# A nanobody against a bacterial NTF2 family protein

A leucine stands near the end of the target chain, offering a greasy knob on which the starting nanobody rests both loop and framework side chains. It belongs to a bacterial protein of the nuclear transport factor 2 family.

Target sequence: MSDPRFNEVAAVLQEYFDGLCHSDTQRLRRVLHPQAVYACATAEPAVILRMEEYFPIVDQRPSPASRGETVQERILSIEFAGPVTALAKVECAILPRHFTDLLTLIRVDGRWQIIAKVFHYELAP

Starting nanobody: EVQLVESGGGLVQTGDSLRLSCAASGSDFSTATFAWFRQAPGKQRELVARVTGSGSTYYADFAKVRFTISRDTAKQTVYLQMSSLRPEDTAVYYCAVANAIDAYWGQGTQVTVSS

The two are predicted to dock like this:
């Protein structure tokens, strides 16, 4: 019998990928906690944003889907710390950026949500 | 509107040198990473070189000896100096720029190296 927490978190991660692929902040708002942190230190200076700063950026850019970009998404791992805390490592792309995301999730009020989106990117085709 | 405009491509002979330019406008890219990619007919696009906002560079193995990437931050322009060109360097060369927030591609410039 599969662990329902794994299936629930995987569904959240798929919604997250779909939100990125379509630059769809309605989908992203369902899976990113309103107080989530967006953080990247791949290049100087580091970028640390709140969701109120991040979502307008997503709204203003052409989506990967609209540019015909091949979907490049993978769930590498999902780890649990008790019943309401998870860490997911995933890969995805918004070309030319290829992302490795370390996503921390919490379950609050019956919902799994991403509370930290911390990532590294490489430039690649 | 952000634009990346590549220039400097053309038809040259084996052994020639060529300098590609890529001018970025429409945003502040002073801390961004610029990169050159190329795509030969029937092949996958590949990284040639990149330069960070701090000036750190990286080169693919085929480019390490013959190609030099540089930037002029005030002009928001990145260059690829190519020397000792060979027919296998024939490709469309693309500029890209990225930071943690956004990324953009240029339209490409054709380089053709004849025997």

Every structure and binding outcome here comes from computation, not measurement. Numbering is sequential along each chain and follows no antibody scheme.

That leucine is target Leu123, met by the binder's Thr33, Ala35, Phe37 and Ala98. The binder's third hypervariable loop, CDR3, runs past target Pro96 and Arg97 toward Tyr38, Cys40 and Val47. Each candidate is compared with its parent, the best design so far.

## CDR3 and neighboring CDR1

What happens with leucine in place of Ala35 in CDR1 and tyrosine in place of Ala100 in CDR3? The pair is predicted to be strongly deleterious. Ala35 sits against target Leu123 and Ala100 against target Cys40 and Val47, but the candidate finds no reliable binding position. Either larger side chain may crowd its surroundings.

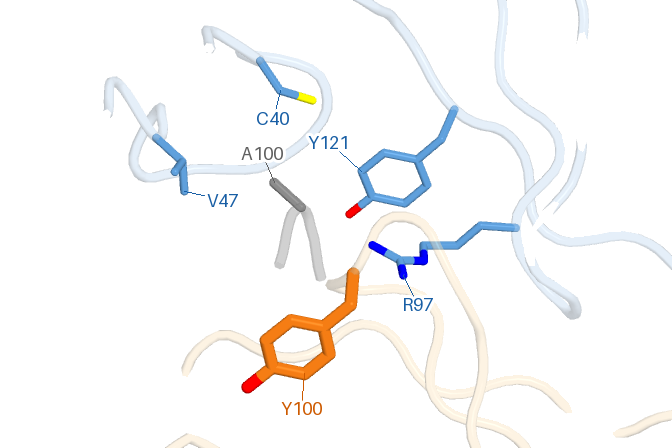
Tyr100, overlaid on the parent's pose near target Cys40, Val47, Arg97 and Tyr121, with the old side chain gray, the new orange and the target blue. Here and below, any dashes link polar atoms that lie close in one sampled model; the text goes by what most predictions agree on, which may be fewer bonds.

What about glycine in place of Ala32 in CDR1? This is predicted to be neutral. Neither residue keeps in touch with the target, so the lost methyl probably matters little. The parent stays.

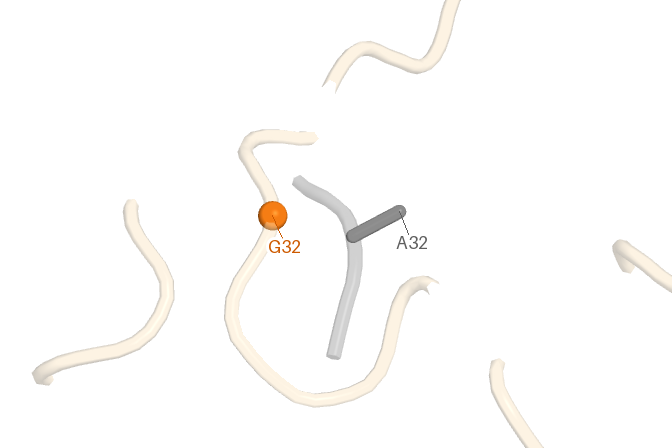
Glycine in place of Ala32, with no target residue near enough to draw.

How does CDR3 respond to asparagine in place of Ala100 and tyrosine in place of Ile101? The computed result is clearly favorable, and both changes carry forward. Asn100 keeps alanine's packing, while its amide hydrogen-bonds to target Tyr121 and the backbone of target Cys40, Ala43 and Pro45. A compact polar group seems well suited to this loop's exposed backbone.

Tyr101 retains target Val47 and trades Ile57 for Leu49. Nearby, binder Asp102 gains salt bridges to target Arg61 and Arg97, and the backbone of binder Asn99 now bonds to target Tyr121. Neither change can claim the gain alone.

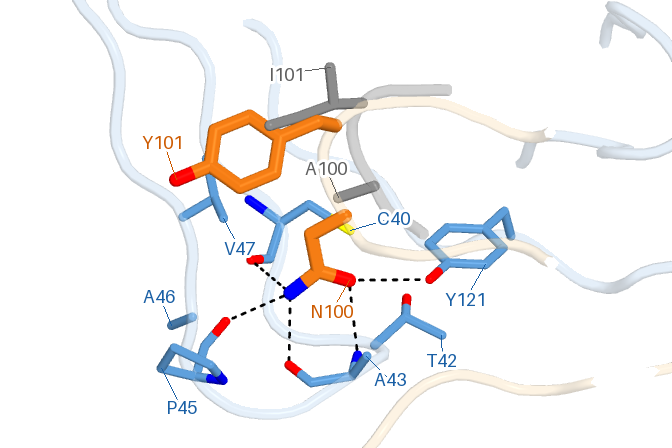
Asn100 and Tyr101 with target Cys40, Ala43, Pro45, Val47 and Tyr121.

## Charged contacts and the body of CDR3

What follows from threonine in place of Arg50 in CDR2 and leucine in place of Asp102 in CDR3? Together they are computed to be highly unfavorable, and no dependable complex emerges. Arg50 only grazes target Glu122 and Leu123 here, whereas Asp102 pairs with target Arg61 and Arg97. Leucine cannot balance those charges, a plausible cause, though threonine may contribute.

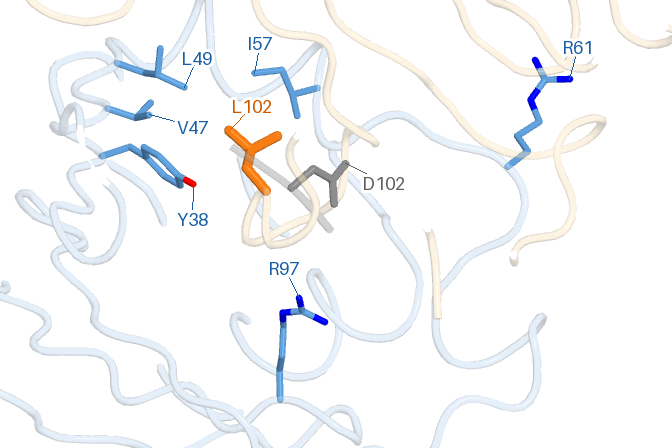
Leu102 with target Tyr38, Ile57, Arg61 and Arg97.

How do phenylalanine in place of Ala98 and tryptophan in place of Asn99 fare in CDR3? The prediction is severely deleterious. Ala98 nestles against target Arg97, Tyr121 and Leu123, and Asn99 bonds to Tyr121 through its backbone. With the rings present, the binder's placement becomes uncertain, perhaps for lack of room.

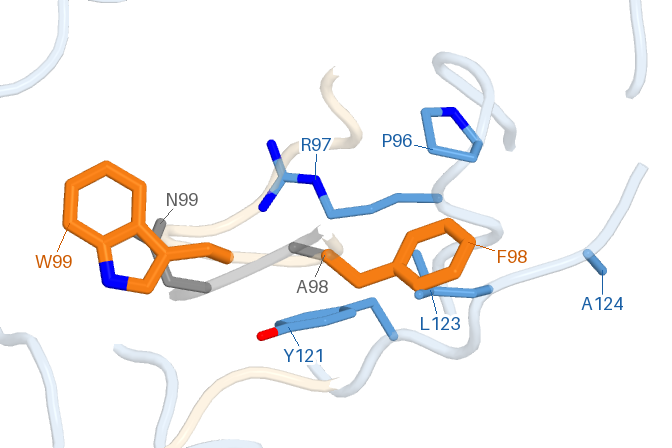
Phe98 and Trp99, overlaid on the parent's pose near target Arg97, Tyr121 and Leu123.

And proline in place of Tyr101? This single change is computed to be very unfavorable, leaving no credible docking. Tyr101 covers target Val47 and Leu49, and its backbone bonds to target Arg97. Proline has less reach and restricts the backbone, and either property could upset the loop.

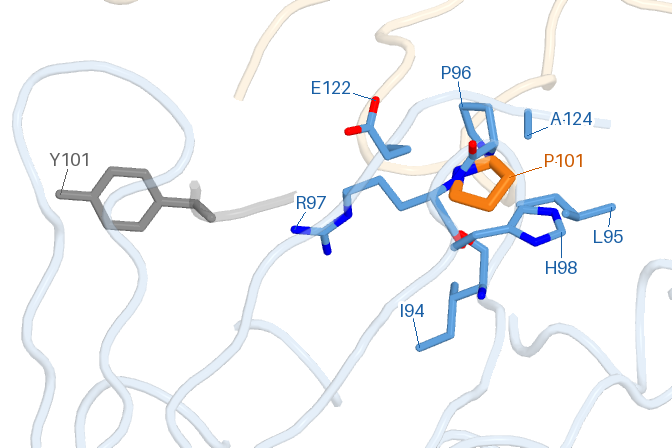
Pro101, overlaid on the parent's pose near target Pro96, Arg97 and His98.

What do serine in place of Thr33 in CDR1 and alanine in place of Asn100 do? They are predicted to be strongly deleterious. Ser33 still touches target Leu123, but Ala100 lacks the amide's hydrogen bonds, and the salt bridges of binder Asp102 disappear too. New contacts, including binder Arg50 with target Glu122, do not compensate. This suggests that Asn100 helps organize the loop, although serine's share is unknown.

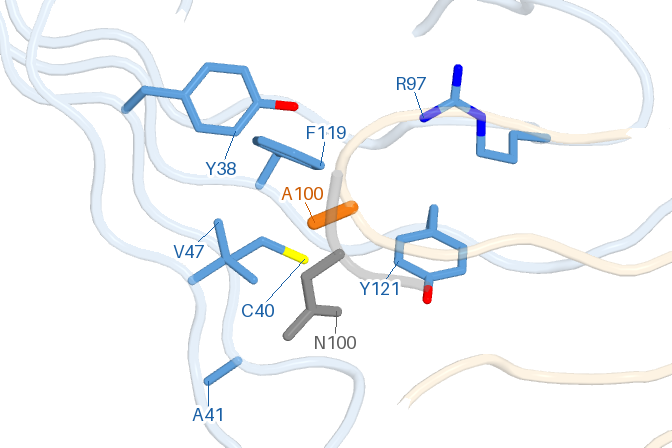
Ala100 with target Tyr38, Cys40, Val47, Arg97 and Tyr121.

## CDR1 and the hydrophobic patch under CDR3

Where do leucine in place of Thr31 in CDR1 and histidine in place of Asn99 lead? The computed outcome is far less favorable, with no well-defined complex. Thr31 touches target Glu44 and bonds to its backbone, which leucine's side chain cannot do. Asn99 binds through its own backbone, so histidine might act on loop shape. The contacts do not settle which matters.

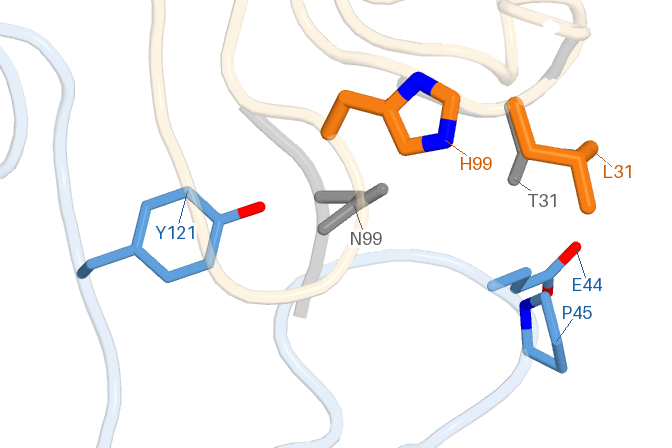
Leu31 and His99 with target Glu44, Pro45 and Tyr121.

What of isoleucine in place of Arg50 with leucine in place of Tyr101? This pairing is predicted to be heavily deleterious, and the binder does not settle convincingly. It removes a charge near target Glu122 and the ring over target Val47 and Leu49. Since the starting design docks with isoleucine at 101, lost aromaticity is an incomplete explanation.

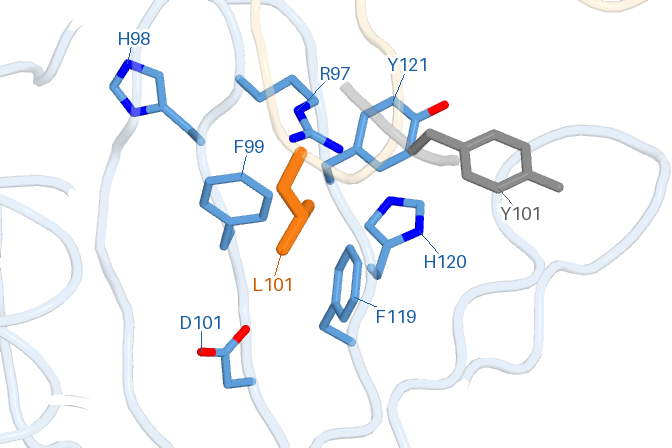
Leu101, overlaid on the parent's pose near target Arg97, Phe119 and Tyr121.

What does glycine in place of Tyr101 do alone? It is computed to be sharply unfavorable, with no trustworthy binding arrangement. Glycine offers nothing to target Val47 and Leu49 and loosens the backbone. Taken with proline, it suggests that this patch needs a substantial side chain.

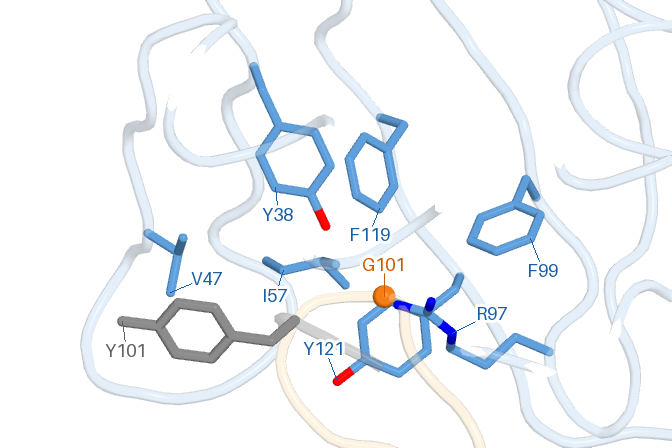
Gly101, overlaid on the parent's pose near target Tyr38, Val47, Ile57 and Arg97.

How does CDR1 take phenylalanine in place of Thr31 with glycine in place of Ala32? The pair is predicted to be plainly beneficial, and this candidate becomes the parent. Phe31 rests on target Glu44 without threonine's hydrogen bond, so that bond appears dispensable. Gly32 makes no lasting contact, while binder Arg50 gains a salt bridge to target Glu122. Glycine's earlier neutrality points toward phenylalanine, but that comparison used a different parent.

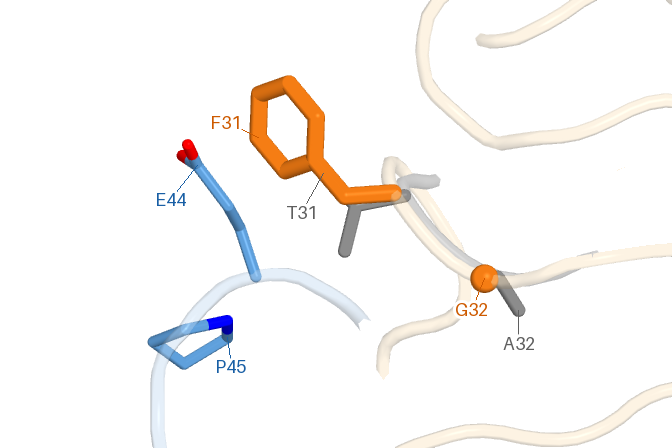
Phe31 and Gly32 with target Glu44 and Pro45.

And leucine in place of Phe29, also in CDR1? The change is computed to be clearly favorable and is kept. Neither side chain steadily touches the target, and binder Phe31 even loses its contact with target Glu44. The contacts do not explain this gain.

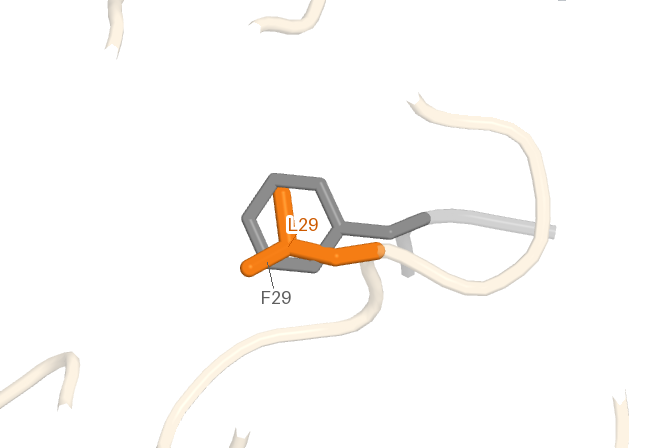
Leucine in place of Phe29, with no target residue within drawing range.

## CDR2 and the tip of CDR3

What comes of lysine in place of Asn99 and arginine in place of Tyr101? A large deleterious effect is predicted. The parent's backbone bond to target Tyr121 and packing on target Val47 and Leu49 give way to an uncertain placement. Added positive charge may sit poorly near target Arg61 and Arg97.

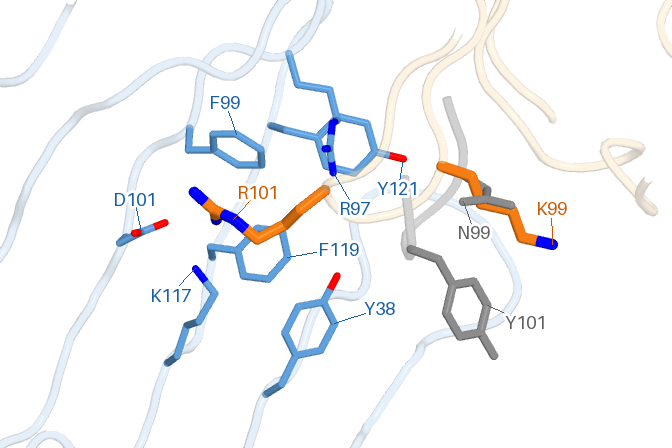
Lys99 and Arg101, overlaid on the parent's pose near target Tyr38, Arg97 and Tyr121.

How about tyrosine in place of Arg50 and tryptophan in place of Asn100? These are computed to be strongly unfavorable. Tyr50 leans on target Leu123 but loses arginine's bond to that backbone and its salt bridge to target Glu122. Trp100 exchanges asparagine's hydrogen bonds for packing on target Tyr38, Val47, Leu49, Ile57 and Phe119. The binder shifts, and its Ala35 and Phe37 leave Leu123, so the new packing apparently costs the wider fit.

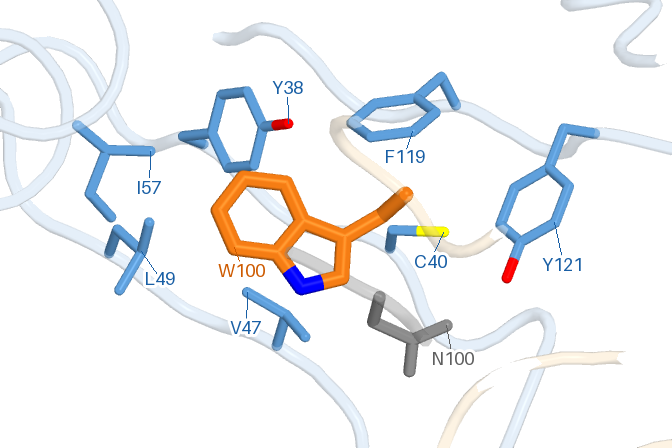
Trp100 with target Tyr38, Val47, Leu49, Ile57 and Phe119.

What does phenylalanine in place of Arg50 do by itself? The predicted effect is severely deleterious. The ring packs on target Leu123, but arginine's polar links vanish, as do the contacts of binder Ala35 and Phe37 with that leucine. Extra backbone bonds in CDR3 do not make up the loss. With this change isolated, arginine's charge and hydrogen bonding look important.

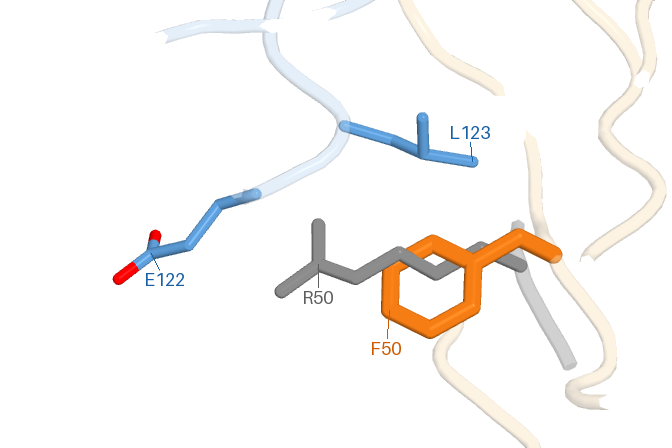
Phe50 with target Glu122 and Leu123.

What happens in CDR3 with isoleucine in place of Asn100 and tryptophan in place of Ala103? The result is computed to be highly unfavorable, and the binder docks differently. Ile100 leaves the Cys40 loop to pack on target Tyr38, Tyr54, Ile57 and Arg61. Ala103 lies against target Pro96 and Arg97, whereas Trp103 lands by target Pro45 and Ala46. Lost hydrogen bonds, added bulk or both could drive the move.

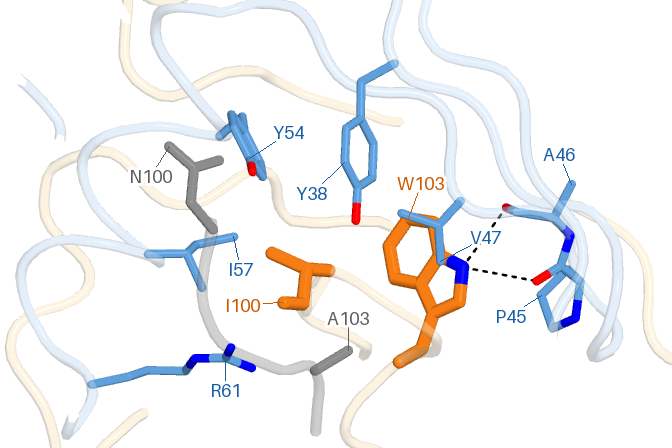
Ile100 and Trp103 near target Tyr38, Pro45, Ala46 and Ile57, with the parent overlaid on the new pose.

What about isoleucine in place of Arg50 with lysine in place of Tyr101? This is predicted to be strongly deleterious, and no convincing complex forms. Isoleucine cannot pair with target Glu122, and lysine brings charge to the greasy target Val47 and Leu49. Either could be responsible.

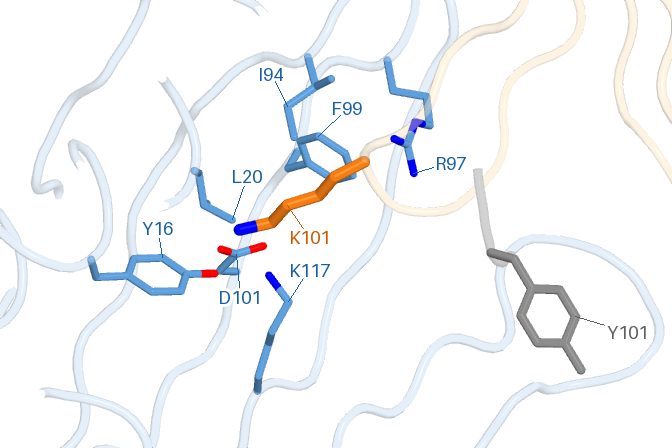
Lys101, overlaid on the parent's pose near target Arg97, Phe99 and Asp101.

## The whole interface

The best design carries Leu29, Phe31, Gly32, Asn100 and Tyr101. It is predicted to be far more favorable than the start, with moderate confidence in the modelled interface.

Its sequence: EVQLVESGGGLVQTGDSLRLSCAASGSDLSFGTFAWFRQAPGKQRELVARVTGSGSTYYADFAKVRFTISRDTAKQTVYLQMSSLRPEDTAVYYCAVANNYDAYWGQGTQVTVSS

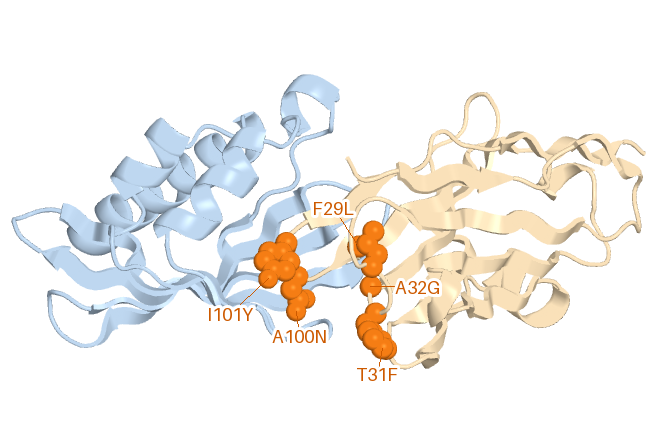
The final complex, with the target pale blue, the binder pale orange and side chains differing from the start as orange spheres.

The predictions favor a compact amide at binder position 100, bonding to the target's Cys40–Pro45 loop and Tyr121, and a substantial side chain such as tyrosine at 101, covering target Val47 and Leu49. They favor complementary charges on either side: binder Arg50 for target Glu122, and binder Asp102 for target Arg61 and Arg97.

Small binder residues at 33, 35, 96, 98 and 103, together with framework Phe37 and Trp105, fit around target Pro96, Arg97 and Leu123. Leu29 and the Phe31–Gly32 pair are favored without any steady contact in the final model.

The predictions argue against phenylalanine at binder position 50 and proline or glycine at 101. On weaker evidence from paired changes, they also discourage bulk at 35, 98, 100 and 103, replacing Asn99 or Asp102, and positive charge at 101.